# Mutating a minibinder against a DUF86 domain-containing protein

The starting design is an 84-residue minibinder that lays its third and fourth helices against helices of the target, a DUF86 domain-containing protein from Bacteroidota.

Target: MKDKRLKSKARLIHIQQAIKSIQRFTKDLDKASFEKQELVHQAVLMQFIVIGEAINHVDDEILNRYAYPWYKVKSFRNFIAHEYFNLKLSAVWEIISQELEALSQIIDKMINIEFT

Starting design: MSDEEIERLIERMMDLLERREGKEEVIEIARRLVAEVLGPEQRELFEALLRFVEEEGGEDPTFKAAIILIAGAVVRALKRRRAQ

Computed backbone of the complex, before any changes:
Amino acid sequence: MKDKRLKSKARLIHIQQAIKSIQRFTKDLDKASFEKQELVHQAVLMQFIVIGEAINHVDDEILNRYAYPWYKVKSFRNFIAHEYFNLKLSAVWEIISQELEALSQIIDKMINIEFT
Amino acid sequence: MSDEEIERLIERMMDLLERREGKEEVIEIARRLVAEVLGPEQRELFEALLRFVEEEGGEDPTFKAAIILIAGAVVRALKRRRAQ
């Protein structure tokens, strides 16, 4: 099998790990405490950069088999790059609290179905 | 490093980033600001981010996002220094 599939697996594992790190960093926080903790939101934003870079190296053929708004995931880097001075930490918190677990479950499913 | 020198380095770094020129110089400035301006925990975080960008992140949006995040941290650190 070509390096392309192995590369996609590695990138999906990187995304999985980044999601788990965000969840660990924020598990005992609420919106207000997240917004106050500079190191935590910086670490979270770094993980979103990692996720955004990694997802662009996953084979589109694999992504297209799963109904998920991949354009949102692919935009994480651009969101930070374009919105930093106007970055609303509440919007970041909404992603963490409302969307991240669903993404985690889809990524886990992809790894298990496509590569195990 | 003086506050004025920090400001000049941030301006230089952001100008180069906007013009998409001198990636090596941008990284060098970022490393210096991280090492000399930020406290130990932020330093560790952003040194890891710079390694990621150099080793795995080849795409311009990734590089830009990383530098912008570092610049924000340095600006906030500079504001704290001035408030003392």

Nonpolar binder side chains cover the target's Met46, Ile49 and Ala81, flanked by polar contacts with its Glu38, Glu53 and Arg77. All structures here are computer models, and effects on binding are predicted from them, not measured.

## Step 1: L45K, L69F, K79R

Q: Binder Leu45 touches target Gln42, Ala43 and Met46, binder Leu69 meets target Leu45, and binder Lys79 has no steady partner. What follows from mutating them?

A: Predicted affinity decreases sharply, and no reliable pose emerges. Burying lysine or crowding in phenylalanine may be responsible.

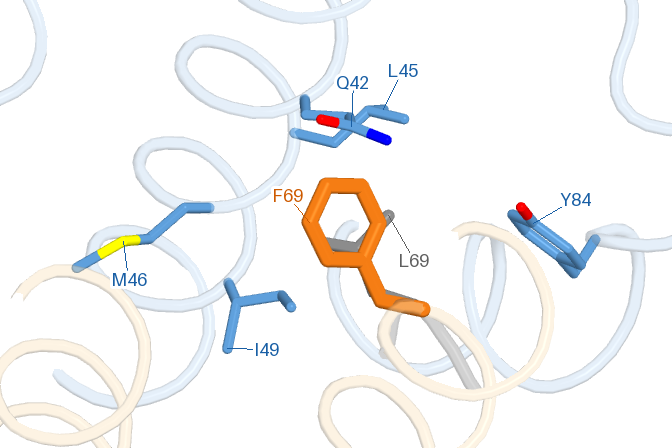
L69F laid onto the earlier pose, old side chain gray and new orange, with target Leu45, Met46 and Tyr84 blue. Throughout, dashed lines are the polar contacts of just the one model drawn; some don't hold up in repeat predictions, and the text doesn't count them.

## Step 2: F52R, T62L

Q: Binder Phe52 rests on target Val50 and Glu53, while binder Thr62 hydrogen-bonds to target Glu53 and Arg77. Can arginine and leucine substitute?

A: The pair is predicted to be very damaging, leaving the binder's placement uncertain. Leucine lacks threonine's hydrogen-bonding hydroxyl, which may contribute.

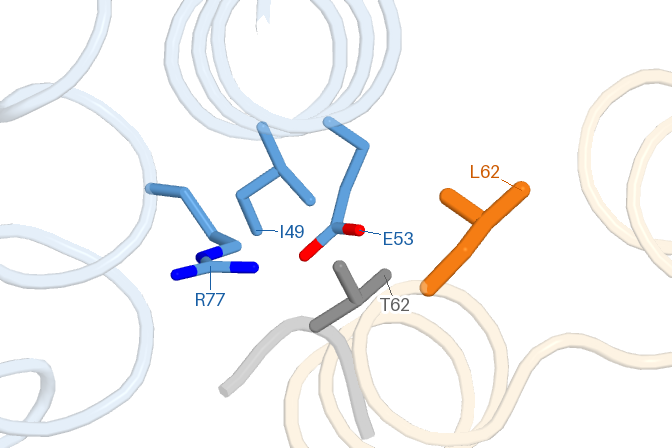
T62L beside target Ile49, Glu53 and Arg77.

## Step 3: A73Y, R80N

Q: Binder Ala73 grazes target Glu38, Gln42 and Tyr84, and binder Arg80 forms a salt bridge with that glutamate. How do tyrosine and asparagine fare?

A: Predicted affinity decreases greatly. The tyrosine contacts target Glu38, Gln42 and Leu45 and hydrogen-bonds to His41, but the salt bridge disappears, perhaps outweighing those gains.

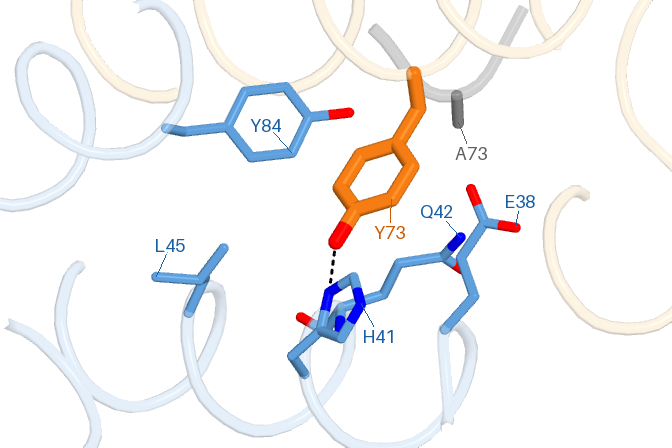
A73Y with target Glu38, His41 and Gln42.

## Step 4: Q42T, G58Y, I68L

Q: Binder Gln42 hydrogen-bonds to target Glu38 and Gln42, binder Gly58 brushes target Glu53, and binder Ile68 covers target Ala81 and Tyr84. What if all three change?

A: This is predicted to be severely damaging, with no dependable pose. Threonine may be too short to keep glutamine's contacts, or the loop may need glycine's flexibility.

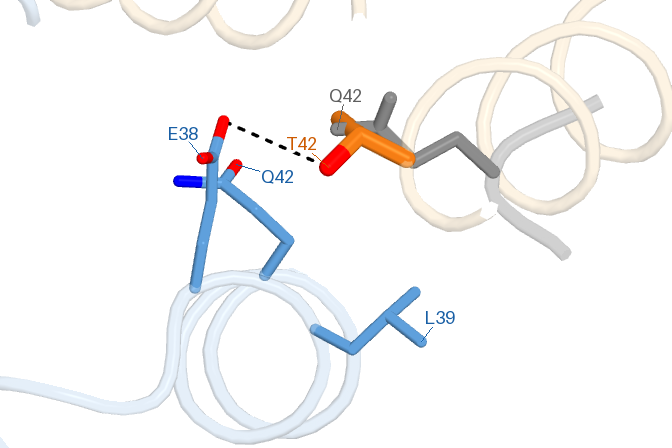
Q42T near target Glu38, Leu39 and Gln42.

## Step 5: F52L, P61A, L69F

Q: Binder Phe52, Pro61 and Leu69 lie against target Val50, Arg77 and Leu45, respectively. What does resizing them do?

A: Predicted affinity decreases steeply. Without a trustworthy pose the cause is unclear, and L69F again comes with other mutations, so cannot be blamed alone.

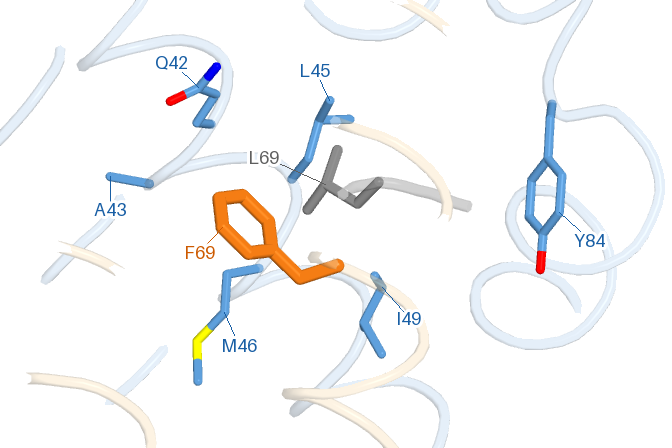
L69F among target Leu45, Met46 and Ile49.

## Step 6: F46Y, A65Y, A73L

Q: Binder Phe46 touches target Gln42, which binder Ala73 skims, and binder Ala65 nestles against target Ile49, Ile80 and Ala81. How does extra bulk fare?

A: It is predicted to be highly damaging. The binder cannot be placed reliably, possibly because tyrosine overfills the space around position 65.

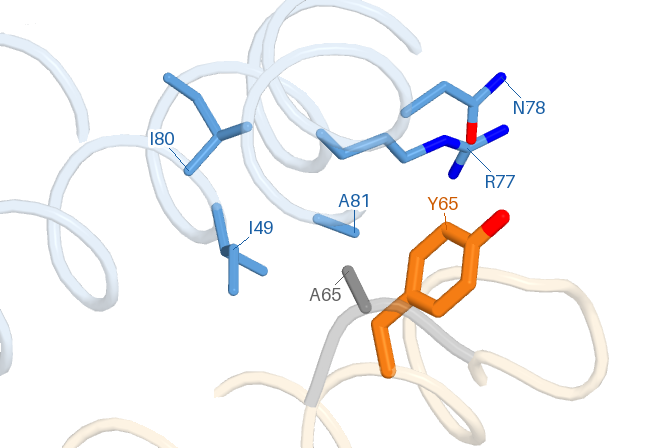
A65Y with target Ile49, Ile80 and Ala81.

## Step 7: E44R, F52Y, A73S

Q: On the binder, Glu44 lacks a steady contact, Ala73 makes only glancing ones, and Phe52 meets target Val50 and Glu53. What do a charge reversal and two hydroxyls bring?

A: A large decrease in predicted affinity follows, and the pose is unresolved. No contacts are available to explain it.

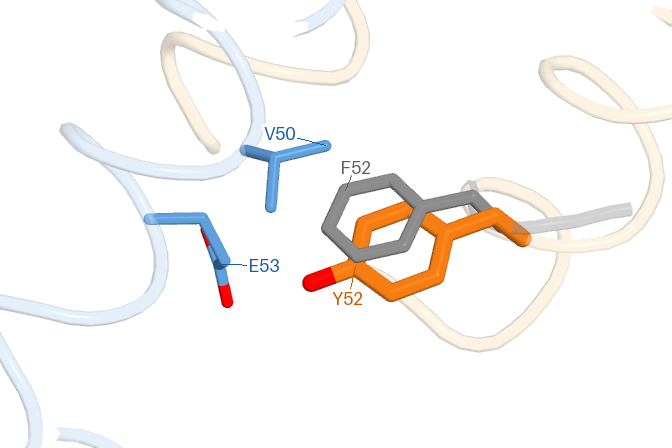
F52Y laid onto the earlier pose, beside target Val50 and Glu53.

## Step 8: E56D, E59R, L69I

Q: Binder Glu56 and Glu59 lie near the like-charged target Glu53, with Glu59 also bonding to target His57 and Arg77. Binder Leu69 touches target Leu45. What does replacing them do?

A: Predicted affinity decreases substantially. The isoleucine reaches more target residues, but the bonds to His57 and Arg77 vanish and binder Phe52 loses its packing, plausibly the greater cost.

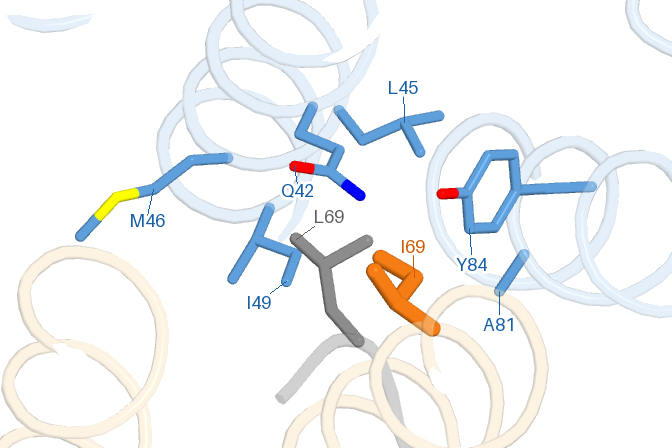
L69I amid target Leu45, Ile49, Ala81 and Tyr84.

## Step 9: Q42M, I68T, A73S

Q: Binder Gln42 hydrogen-bonds to target Glu38 and Gln42, binder Ala73 grazes both, and binder Ile68 meets target Ala81 and Tyr84. How does redistributing polarity fare?

A: Predicted affinity increases, and this variant becomes the current lead. Methionine lies along target Glu38, Leu39 and Gln42, serine hydrogen-bonds to that glutamine, and threonine retains target Tyr84. Binder Leu69 also gains target Gln42 and Met46. A closer fit around target Gln42 may explain the gain, though no mutation is isolated.

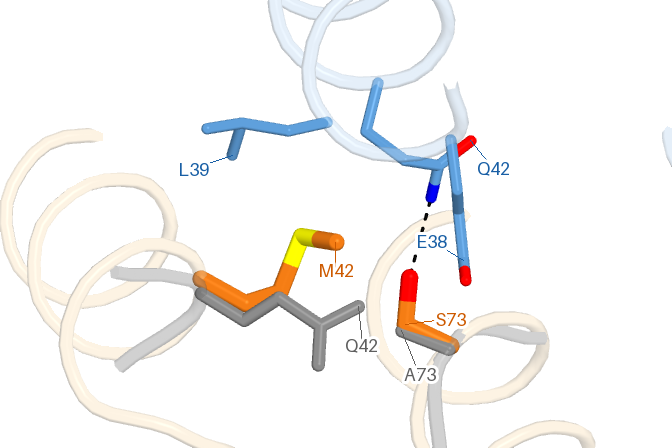
Q42M and A73S with target Glu38, Leu39 and Gln42.

## Step 10: F46Y, L49K

Q: In the current lead, Phe46 contacts target Gln42, and binder Leu49 contacts target Met46. Can more polar residues serve?

A: They are predicted to be strongly damaging, and no convincing pose forms. Lysine's charge probably suits the nonpolar methionine poorly.

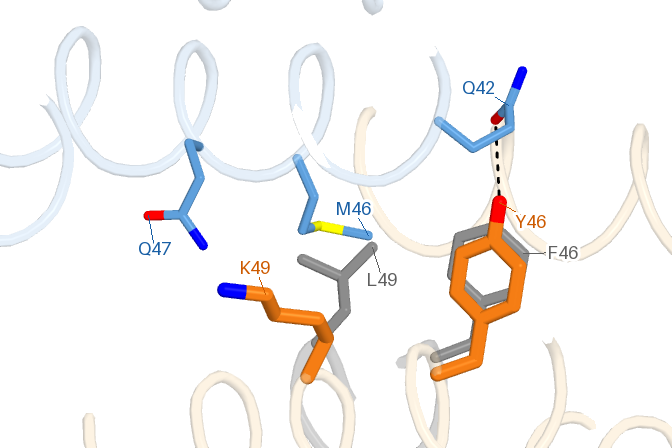
F46Y and L49K near target Gln42, Met46 and Gln47.

## Step 11: A65V, T68I

Q: Binder Ala65 sits among target Ile49, Arg77, Ile80 and Ala81, and binder Thr68 touches target Tyr84. What about larger nonpolar side chains?

A: Predicted affinity decreases markedly. Valine loses target Ile80, isoleucine shifts to target Phe85, and binder Lys64 loses its packing. Since the starting design accommodates Ile68, valine may be wedging the helix away.

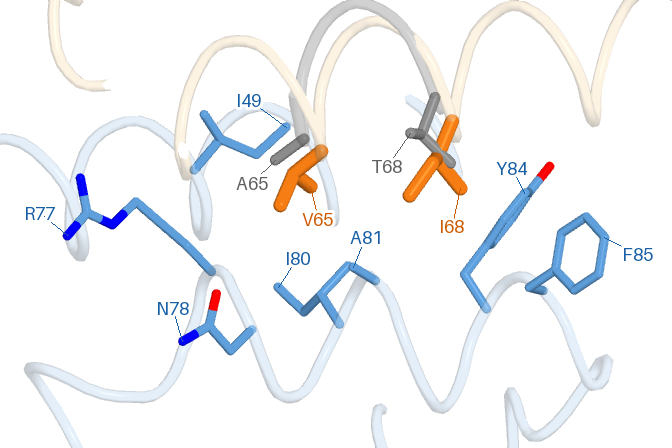
A65V and T68I beside target Ile49, Ile80, Tyr84 and Phe85.

## Step 12: L45K, K64D, T68I

Q: Binder Leu45 covers target Gln42, Ala43 and Met46, binder Lys64 meets target Ala81 and His82, and binder Thr68 meets target Tyr84. What comes of these substitutions?

A: The combination is predicted to be very damaging, with no reliable placement. As in step 1, burying lysine is a possible cause.

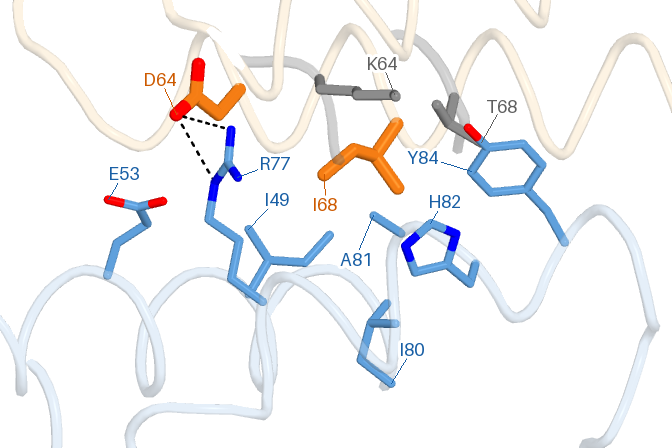
T68I and K64D with target Ala81, His82 and Tyr84.

## Step 13: F46M, T68V

Q: Binder Phe46 leans on target Gln42, and binder Thr68 on target Tyr84. What happens without the ring and the hydroxyl?

A: The pair is predicted to be advantageous and joins the current lead. Both positions keep their partners, while binder Glu56 gains a salt bridge to target Arg11 and binder Glu59 leaves target Glu53. Better charge pairing may contribute.

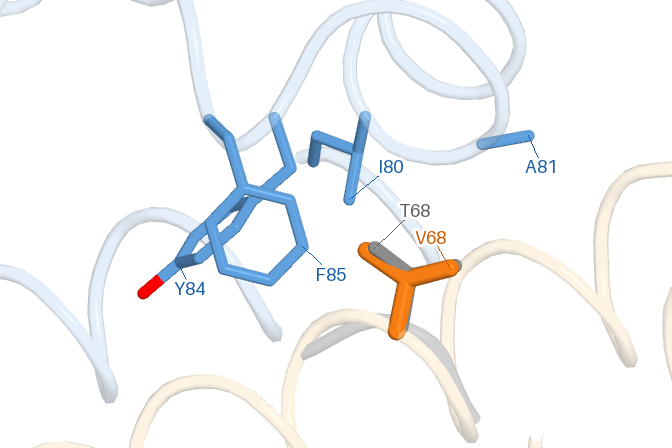
T68V near target Ala81, Tyr84 and Phe85.

## Step 14: E56D, P61L, T62A

Q: Binder Glu56 pairs with target Arg11, binder Pro61 touches target Arg77, and binder Thr62 hydrogen-bonds to target Glu53 and Arg77. How does reshaping this region fare?

A: Predicted affinity decreases sharply. Leucine adds contact with target Asn78, but the shorter aspartate misses Arg11 and alanine loses both hydrogen bonds, likely costly changes.

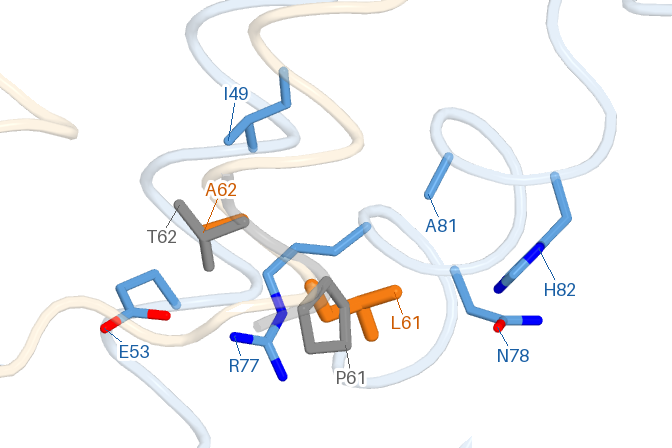
T62A and P61L beside target Glu53, Arg77 and Asn78.

## Step 15: E41Q, L49Y, E56M

Q: Binder Glu41, Leu49 and Glu56 engage target Leu39, Met46 and Arg11, respectively. What do their replacements do?

A: Together they are predicted to be severely damaging. Tyrosine adds target Ile49 and methionine touches target Glu53, but the Arg11 bridge goes, as do binder Phe52's packing and Thr62's hydrogen bond with Glu53. These losses may dominate.

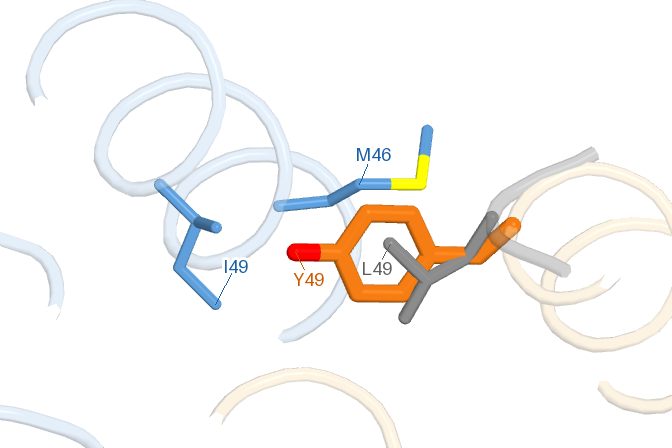
L49Y with target Met46 and Ile49.

## Step 16: E59D, V68T

Q: Binder Glu59 now lacks a steady partner, and binder Val68 touches target Tyr84. What do a shorter acid and a restored hydroxyl bring?

A: They are predicted to be tolerated, with affinity about unchanged, and are not carried forward. Threonine keeps Tyr84, while aspartate bridges to target Arg77, perhaps offsetting binder Thr62's lost hydrogen bond to target Glu53.

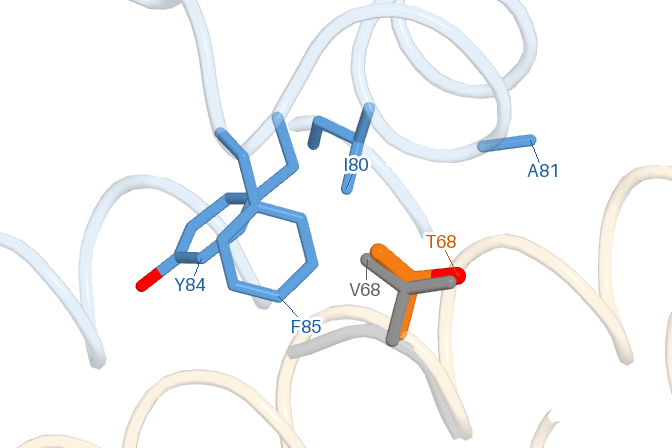
V68T beside target Ala81, Tyr84 and Phe85.

## What the target wants

The best design comes from step 13 and carries Q42M, F46M, I68V and A73S, with a large increase in predicted affinity over the start.

Final design: MSDEEIERLIERMMDLLERREGKEEVIEIARRLVAEVLGPEMRELMEALLRFVEEEGGEDPTFKAAIVLIAGSVVRALKRRRAQ

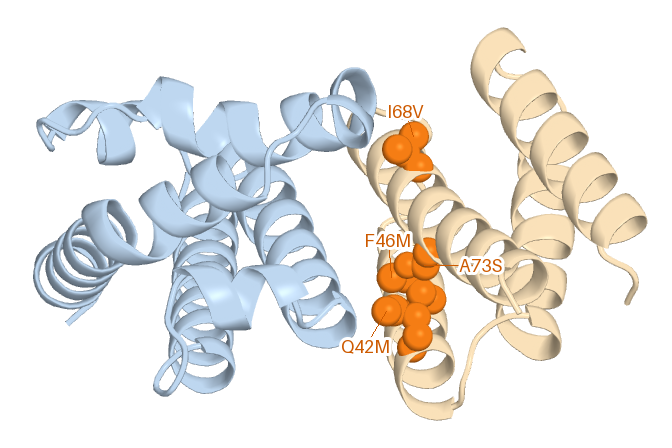
The final complex, target pale blue and binder pale orange, with mutated side chains as orange spheres.

The predictions favor a nonpolar center: binder Leu45, Leu49 and Leu69 around target Met46, binder Phe52 on target Val50, and a small binder Ala65 against target Ile49, Ile80 and Ala81. Around target Gln42, they favor methionines at binder positions 42 and 46 and a hydrogen-bonding serine at 73. Valine or threonine at 68 suits target Tyr84.

At the edges, they favor complementary polar groups: binder Glu56 for target Arg11, binder Thr62 for target Glu53 and Arg77, and binder Arg76 and Arg80 for target Glu38.

Because every step combines mutations, these preferences remain inferences. The predictions argue against lysine at binder positions 45 and 49, added bulk at 65, and trading salt bridges or Thr62's hydroxyl for extra packing.